A tyrosine on a helix of the bacterial protein EntI formed the hub of this binding site, touched by aromatic side chains from both helices of a 77-residue minibinder. The structures and binding effects described here were all predicted, and experiments might show otherwise.

The target sequence was: MEQFQGSAKMKKNAKQIVHELYNDISISKDPKYSDILEVLQKVYLKLEKQKYELDPSPLINRLVNYLYFTAYTNKIRFTEYQEELIRNLSEIGRTAGINGLYRADYGDKSQF

The starting binder was: NLLKNRPGYTFFDEDFPAFFANFQMNIKETKIDLKEAKKAAKKGGKKAKKEVKRLEKKLKRSLKDEEIFKEYQRELQ

Predicted starting complex, target first:
Amino acid sequence: MEQFQGSAKMKKNAKQIVHELYNDISISKDPKYSDILEVLQKVYLKLEKQKYELDPSPLINRLVNYLYFTAYTNKIRFTEYQEELIRNLSEIGRTAGINGLYRADYGDKSQF
Amino acid sequence: NLLKNRPGYTFFDEDFPAFFANFQMNIKETKIDLKEAKKAAKKGGKKAKKEVKRLEKKLKRSLKDEEIFKEYQRELQ
Repeated sequence: MEQFQGSAKMKKNAKQIVHELYNDISISKDPKYSDILEVLQKVYLKLEKQKYELDPSPLINRLVNYLYFTAYTNKIRFTEYQEELIRNLSEIGRTAGINGLYRADYGDKSQF
Repeated sequence: NLLKNRPGYTFFDEDFPAFFANFQMNIKETKIDLKEAKKAAKKGGKKAKKEVKRLEKKLKRSLKDEEIFKEYQRELQ
């Protein structure tokens, strides 16, 4: 039987993790993160829509692929905390069942 | 992994081989799609000709990125 989610022990959902990641990255105010922050903001807004409230995993998988791609191509480093948040997003996105089968325009912000 | 104890080694470095393998498979899929789009474009389809242009641009970008990932791989060694 499913529980009401009003308890203090509620697991972080995709929207919370994206919000925390955005806030933490933005602290540095370093312009090298500006494209990442734009994508995180767009993803956060989409997560408020009914479609993604039911299943965020396809959107989150695209976000994680973008983050990995951008980190490798632009030599962007994340802190250990930021990496933990990204790992949690990756776990959520993995439920979309697209490991190694994803056809994507990697690094393309327009997909958000 | 020989590099896991180096300063600055991250879980992104640990995940890189799987990411790169998937990226290379995506290149192969793009080449297949381009070949099929070119066949369809010979039949005069306007939509197919647009798809050829899209896929050629995607492939060119992907091959450029692959060279960046090969450099990343060498730096991990």

That tyrosine, target Y72, met F12, F16 and F19 from the binder's first helix and F69 and Y72 from its second. Both chains happened to carry an F69 and a Y72. Target Y68, F69 and Y106 extended the aromatic surface, while target R87, R103 and D105 formed salt bridges with the binder. Each round mutated the incumbent, the best design so far, and was judged against it.

Round 1 changed F to M at position 23 and Y to S at position 72. The predicted affinity trailed the incumbent's by a wide margin. Binder F23 had rested against target F69 and Y106, and binder Y72 against target Y72. The variant could not be placed reliably on the target. Removing a ring from each helix probably cost nonpolar contact, though the two effects could not be separated.

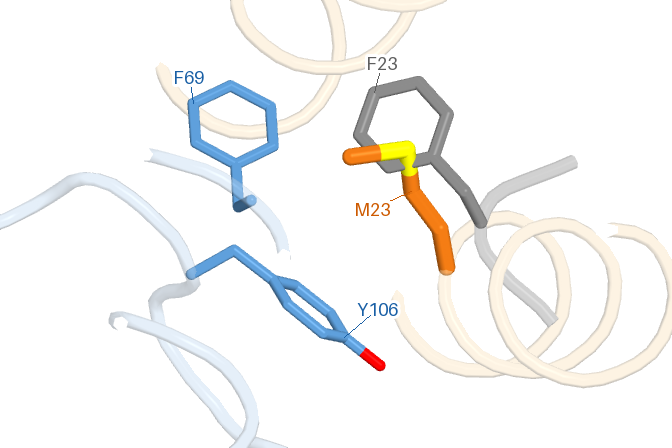
F to M at position 23 is shown with the old side chain in gray, the new in orange, and target F69 and Y106 in blue. These views use one predicted model apiece and draw its polar contacts as dashes; only those that persist from model to model count as bonds in the text.

In round 2 the binder was changed from E to R at position 29 and from D to R at position 33. What followed for modelled binding was severe impairment. Both first-helix acids had touched target R103, D33 through a salt bridge. No dependable complex emerged, plausibly because the new arginines would face a charge of their own sign.

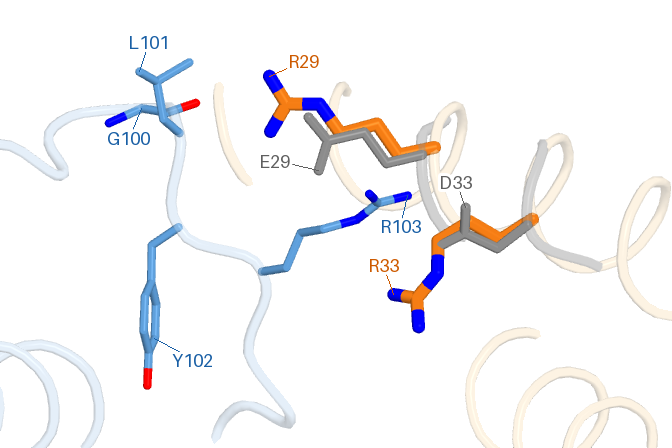
E to R at position 29 and D to R at position 33 are overlaid on the earlier pose near target Y102 and R103.

Round 3 exchanged F for Y at position 69. Against the incumbent, the variant lost heavily on predicted affinity. This second-helix phenylalanine had nestled among target F69, Y72 and T73, and one added hydroxyl left the binding geometry uncertain. Burying a polar group without a partner is costly, and the space may also have been too tight.

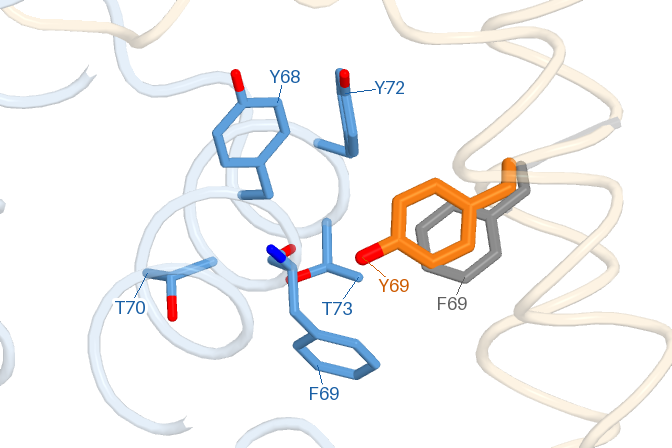
F to Y at position 69 is superimposed on the earlier pose beside target F69, Y72 and T73.

Round 4 combined N to S at position 26 with I to K at position 68. Our model suggested that the pair enhanced recognition of the target, and both were carried forward. On the first helix, N26 had grazed target R103 and A104, whereas S26 grazed Y106. On the second, I68 had only brushed target Y72 and T73, whereas K68 settled against T73. Lysine can pack with its hydrocarbon stem while keeping its charge in water, which may have suited this spot, but either mutation could have supplied the gain.

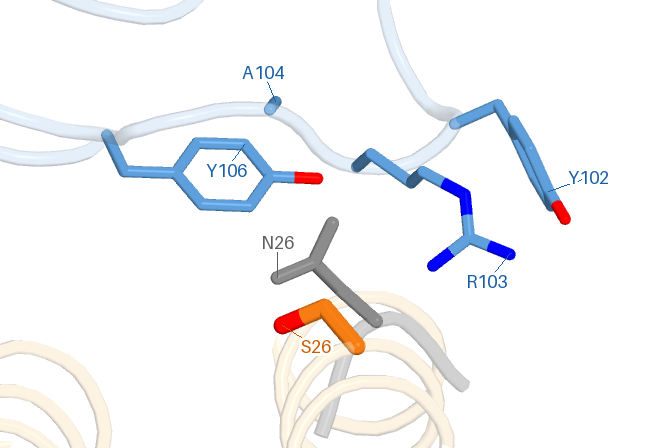
N to S at position 26 appears with target Y102, R103, A104 and Y106.

Round 5 introduced F to D at position 12 and F to Q at position 69. Benchmarked against the new incumbent, the variant ranked far lower for computed binding. Binder F12 had lain among target Y68, A71, Y72, F78, E83 and I86, with a backbone hydrogen bond to Y72, while binder F69 had covered target F69, Y72 and T73. The polar replacements gave no credible docking, presumably because they were costly to strip of water.

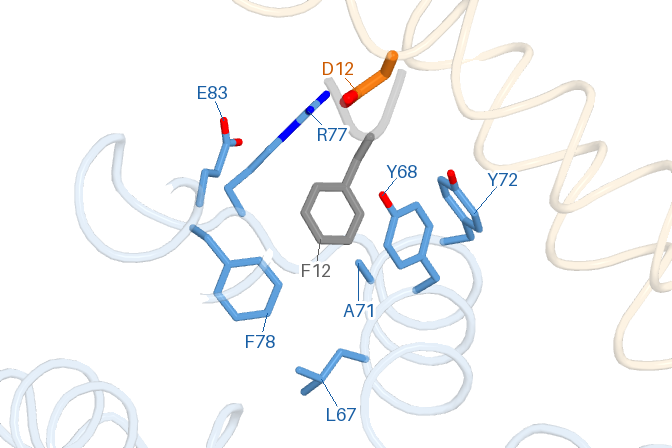
F to D at position 12 is laid onto the earlier pose among target Y68, A71, Y72, F78 and E83.

Round 6 made a single mutation, Y to F at position 72. One would expect this variant to bind much more weakly than the incumbent. The new ring still leaned on target Y72, although elsewhere binder E29 lost the contact it had by then formed with target Y102. The local packing did not explain so large a penalty.

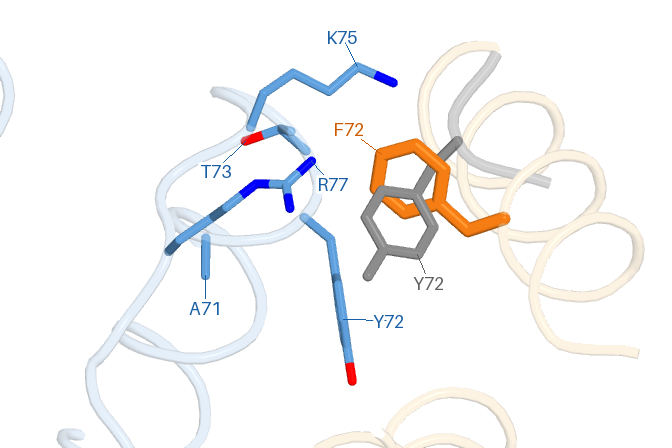
Y to F at position 72 is seen beside target Y72, K75 and R77.

Round 7 changed R to I at position 61 and D to P at position 65, both in the second helix. The computed affinity fell far short of the incumbent's. Neither residue at position 61 held a steady contact, and P65 touched target F69 as D65 had. Farther off, binder F11 lost its hold on target E83 and R87. Proline lacks the amide hydrogen that a helix uses for bonding, so a distortion may have spread across the interface.

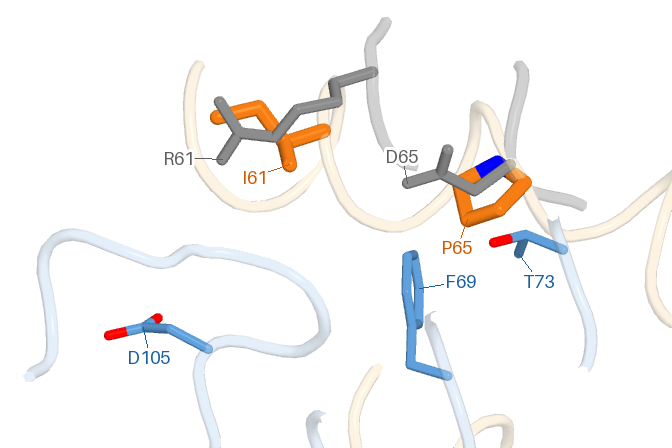
R to I at position 61 and D to P at position 65 appear with target F69, T73 and D105.

In round 8 the first helix received D to S at position 13 and F to V at position 19. The predicted consequence was greatly impaired binding. S13 gave up the salt bridge that D13 had made with target R77. V19 still touched target Y68 and Y72 but no longer reached target F69 or Y106. Either loss might have mattered.

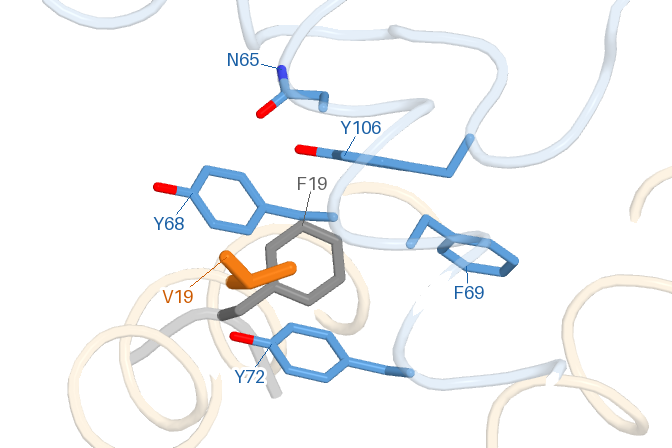
F to V at position 19 is drawn with target Y68, F69, Y72 and Y106.

Round 9 paired F to V at position 19 with E to L at position 29. Against the incumbent, the variant roughly tied on modelled affinity, and it was not retained. Valine shed the same contacts as before, and L29 lay against target Y102 as E29 had. Binder N22 gained contact with target Y102, and binder D65 with target T73. Either these adjustments offset the missing ring, or the valine cost little and round 8 had suffered mainly from losing D13.

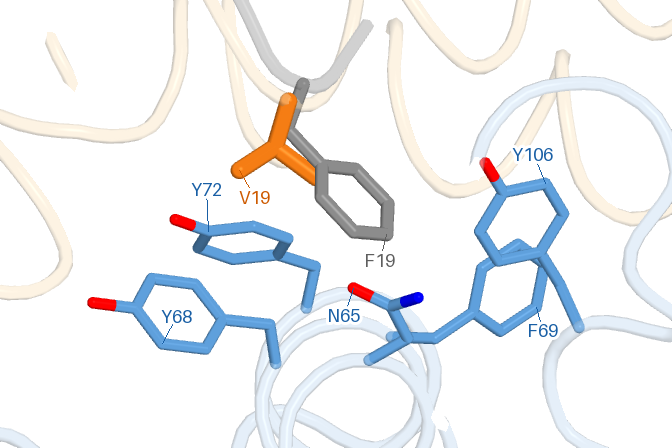
F to V at position 19 is viewed among target N65, Y68, F69, Y72 and Y106.

Round 10 changed T to F at position 10, in a binder loop. Our model suggested that this strongly hindered recognition. Threonine had touched target E83, whereas phenylalanine lay against target R77. An aromatic ring can pair well with arginine, but here the new contact apparently did not repay the disturbance of the old arrangement.

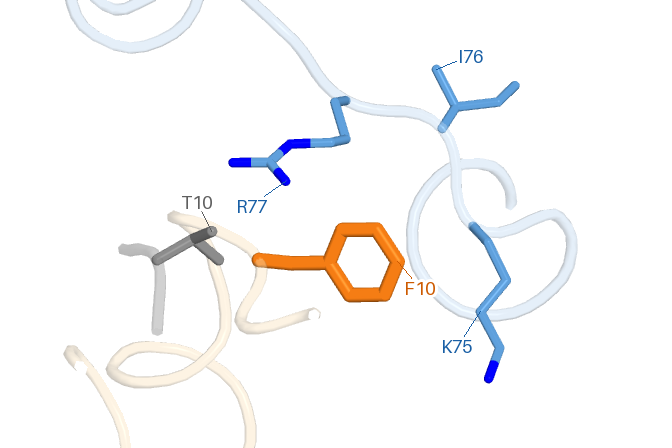
T to F at position 10 is shown near target K75, I76 and R77, with the old binder laid onto the new pose.

Round 11 brought T to Y at position 10 and N to F at position 22. Set beside the incumbent, the variant ranked much lower for predicted binding. Binder T10 had met target E83, and N22, on the first helix, had skimmed target L101 and Y106. The new contacts could not be assigned with confidence. A ring at position 10 may again have been unwelcome, though F22 could have contributed.

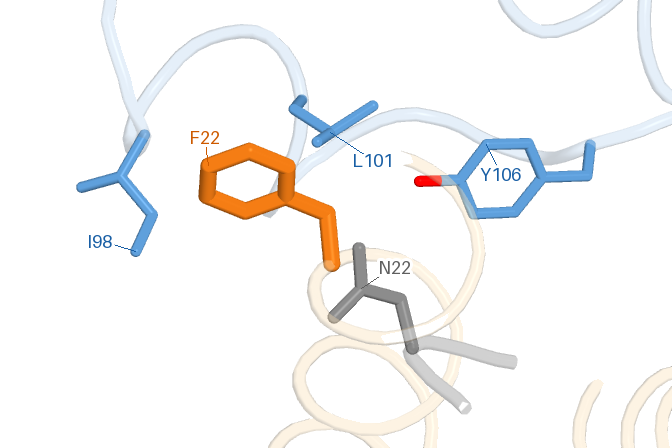
N to F at position 22 appears beside target I98, L101 and Y106.

Round 12 changed D to M at position 15 and N to M at position 22, both in the first helix. One would expect this variant to bind more tightly, and it became the incumbent. M15 surrendered the aspartate's hydrogen bond to target Y68 but stayed against the ring. M22 made firm contact with target L101, which asparagine had scarcely reached, and binder F11 gained a backbone hydrogen bond to target E83. Flexible, nonpolar methionine plausibly suited both surfaces, although neither mutation was tested alone.

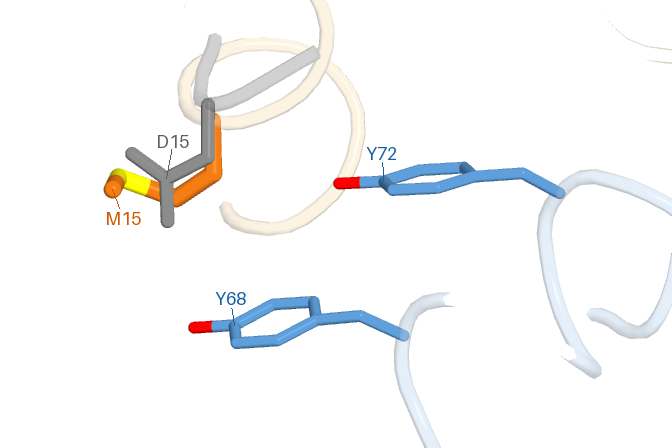
D to M at position 15 is drawn with target Y68 and Y72.

Round 13 introduced S to M at position 26 and K to Q at position 68. The affinity predicted for the pair lagged far behind the incumbent's. Binder S26 had by then come to rest on target Y102, while K68 remained on target T73. No reliable bound structure was obtained. Methionine may have crowded a site that fitted serine, or glutamine may have been a poor substitute for lysine.

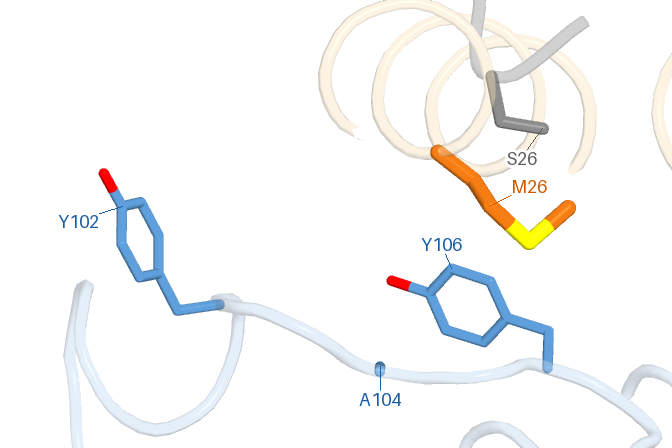
S to M at position 26 is seen near target Y102, A104 and Y106.

In round 14 the binder was altered from D to N at position 13 and from E to R at position 71. A steep decline in computed binding followed. Binder D13 had formed a salt bridge with target R77, and E71, on the second helix, another with target K75. With one acid neutralized and the other reversed, the binder found no convincing placement, consistent with this basic target loop preferring negative partners.

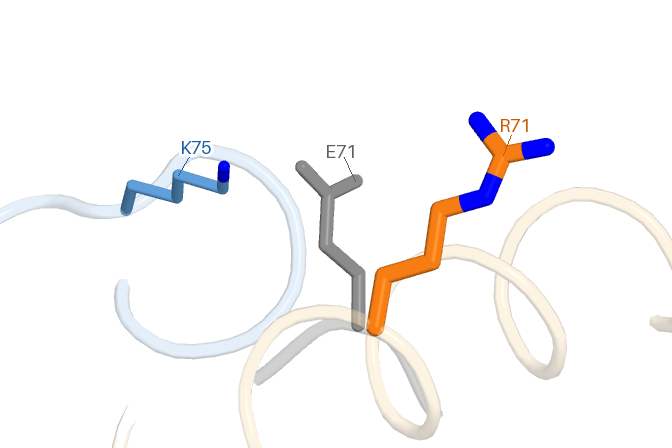
E to R at position 71 is overlaid on the earlier pose beside target K75.

Round 15 combined F to Y at position 16 with Y to I at position 72. Against the incumbent, the variant lost badly on predicted affinity. Both original rings had pressed on target Y72, to which F16 also made a backbone hydrogen bond. In this incumbent, binder Y72 was hydrogen-bonded to target R77 as well, an interaction an isoleucine side chain cannot offer. The variant's pose was doubtful, and neither mutation could be singled out.

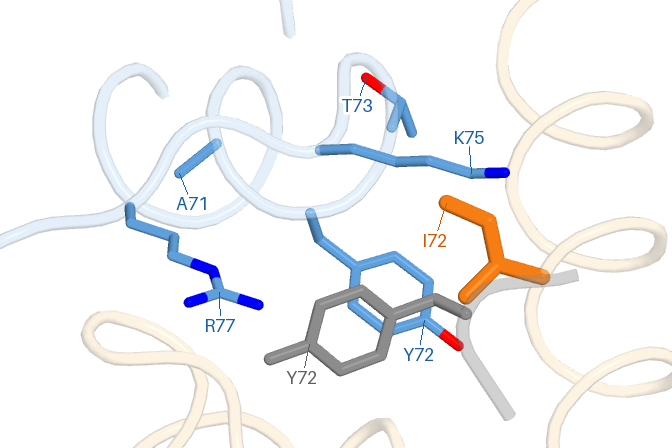
Y to I at position 72 appears with target Y72, K75 and R77.

Round 16 changed F to I at position 16 and F to M at position 19. The model indicated a major setback for recognition. Binder F16 had flanked target Y72, while F19, a helical turn away, had spanned target N65, Y68, F69, Y72 and Y106. Both replacements were nonpolar, yet no trustworthy complex resulted, suggesting that shape mattered as well as hydrophobicity.

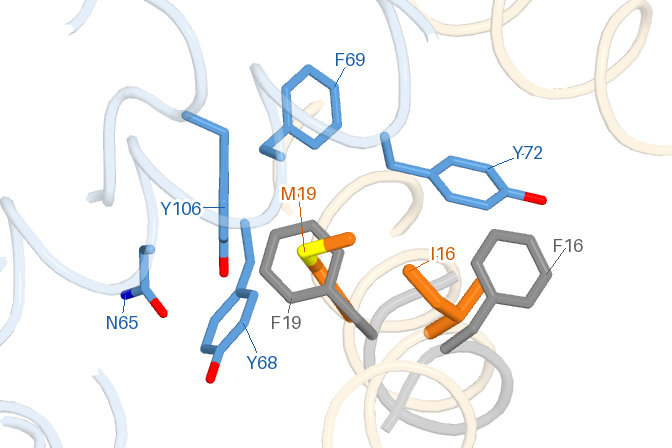
F to I at position 16 and F to M at position 19 are shown with target Y68, F69, Y72 and Y106.

Round 17 tested F to V at position 16 alone. Benchmarked against the incumbent, it ranked far lower for modelled binding. Without this ring against target Y72, the binder had no well-defined pose. Short, branched valine probably could not cover the tyrosine, and it also favors helices less than phenylalanine does.

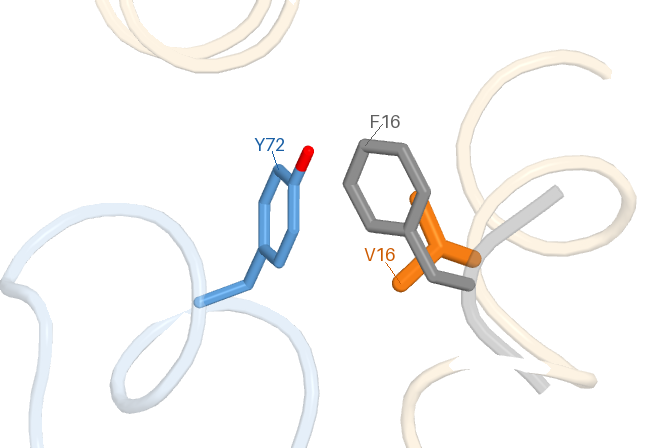
F to V at position 16 is drawn beside target Y72.

Round 18 changed M to L at position 15. One would expect the variant to hold the target far more weakly than the incumbent did. M15 had lain against target Y68, but the leucine variant could not be positioned with confidence. The contacts offered no clear explanation, though leucine's bulky fork may have fitted less readily than methionine's pliable chain.

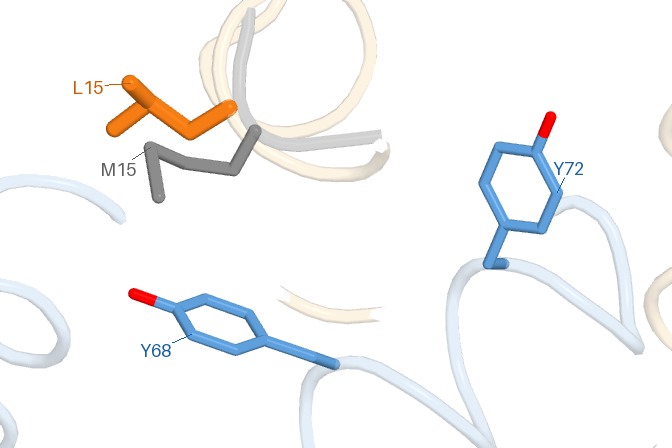
M to L at position 15 is viewed with target Y68 and Y72.

Round 19 changed F to L at position 69. The predicted affinity exceeded the incumbent's, and the mutation was kept. Leucine retained the contacts with target Y72 and T73 but let go of target F69, while binder R61 gained a salt bridge with target D105. A smaller nonpolar residue may have let the second helix settle more comfortably. That reading also fitted the poor results with larger tyrosine and, in a double mutant, polar glutamine.

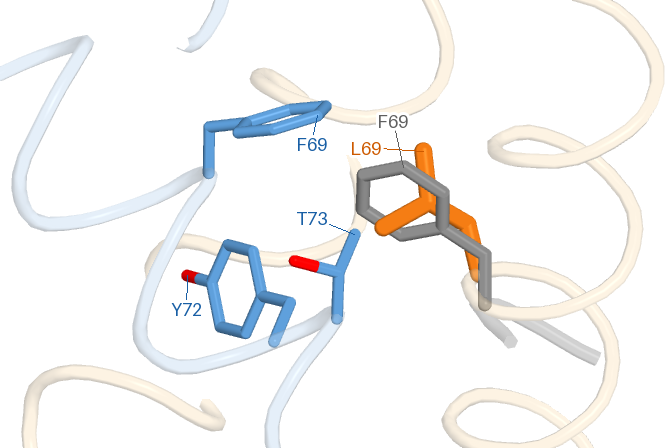
F to L at position 69 appears among target F69, Y72 and T73.

The best design overall was the round 19 variant, which carried M15, M22, S26, K68 and L69 and ranked far above the start for predicted binding.

Its sequence was: NLLKNRPGYTFFDEMFPAFFAMFQMSIKETKIDLKEAKKAAKKGGKKAKKEVKRLEKKLKRSLKDEEKLKEYQRELQ

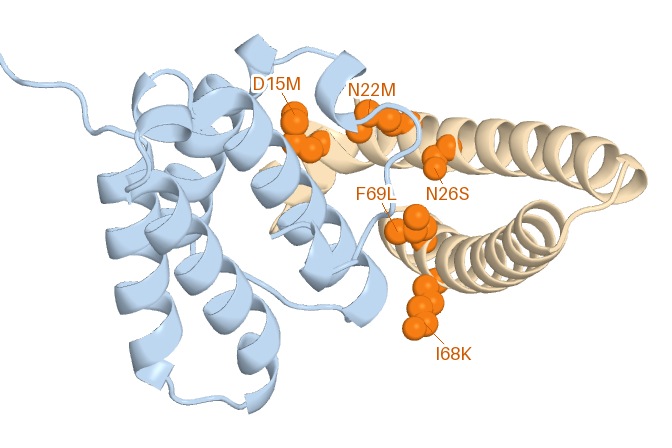
The whole final complex shows the target in pale blue, the binder in pale orange, and the side chains that differ from the start as orange spheres.

In the confidently modelled final complex, an aromatic core carried the interface. The predictions favored binder F12 among target Y68, Y72, F78 and I86, with F11 alongside, binder F16 and Y72 against target Y72, and binder F19 and F23 over target F69 and Y106, although valine at position 19 was tolerated in one pairing. Around that core they favored leucine at position 69, methionines at 15 and 22 against target Y68 and L101, and a small serine at 26 together with lysine at 68.

At the rim they favored complementary charge: binder D13 facing target R77, D33 facing R103, E71 and E75 facing K75, and R61 facing D105. Single mutations argued against adding a hydroxyl at binder position 69 or removing it at 72, and against phenylalanine at 10, leucine at 15 and valine at 16. Paired mutations warned, less specifically, against polar residues in the core, proline within the second helix, and arginines opposite the target's basic loops.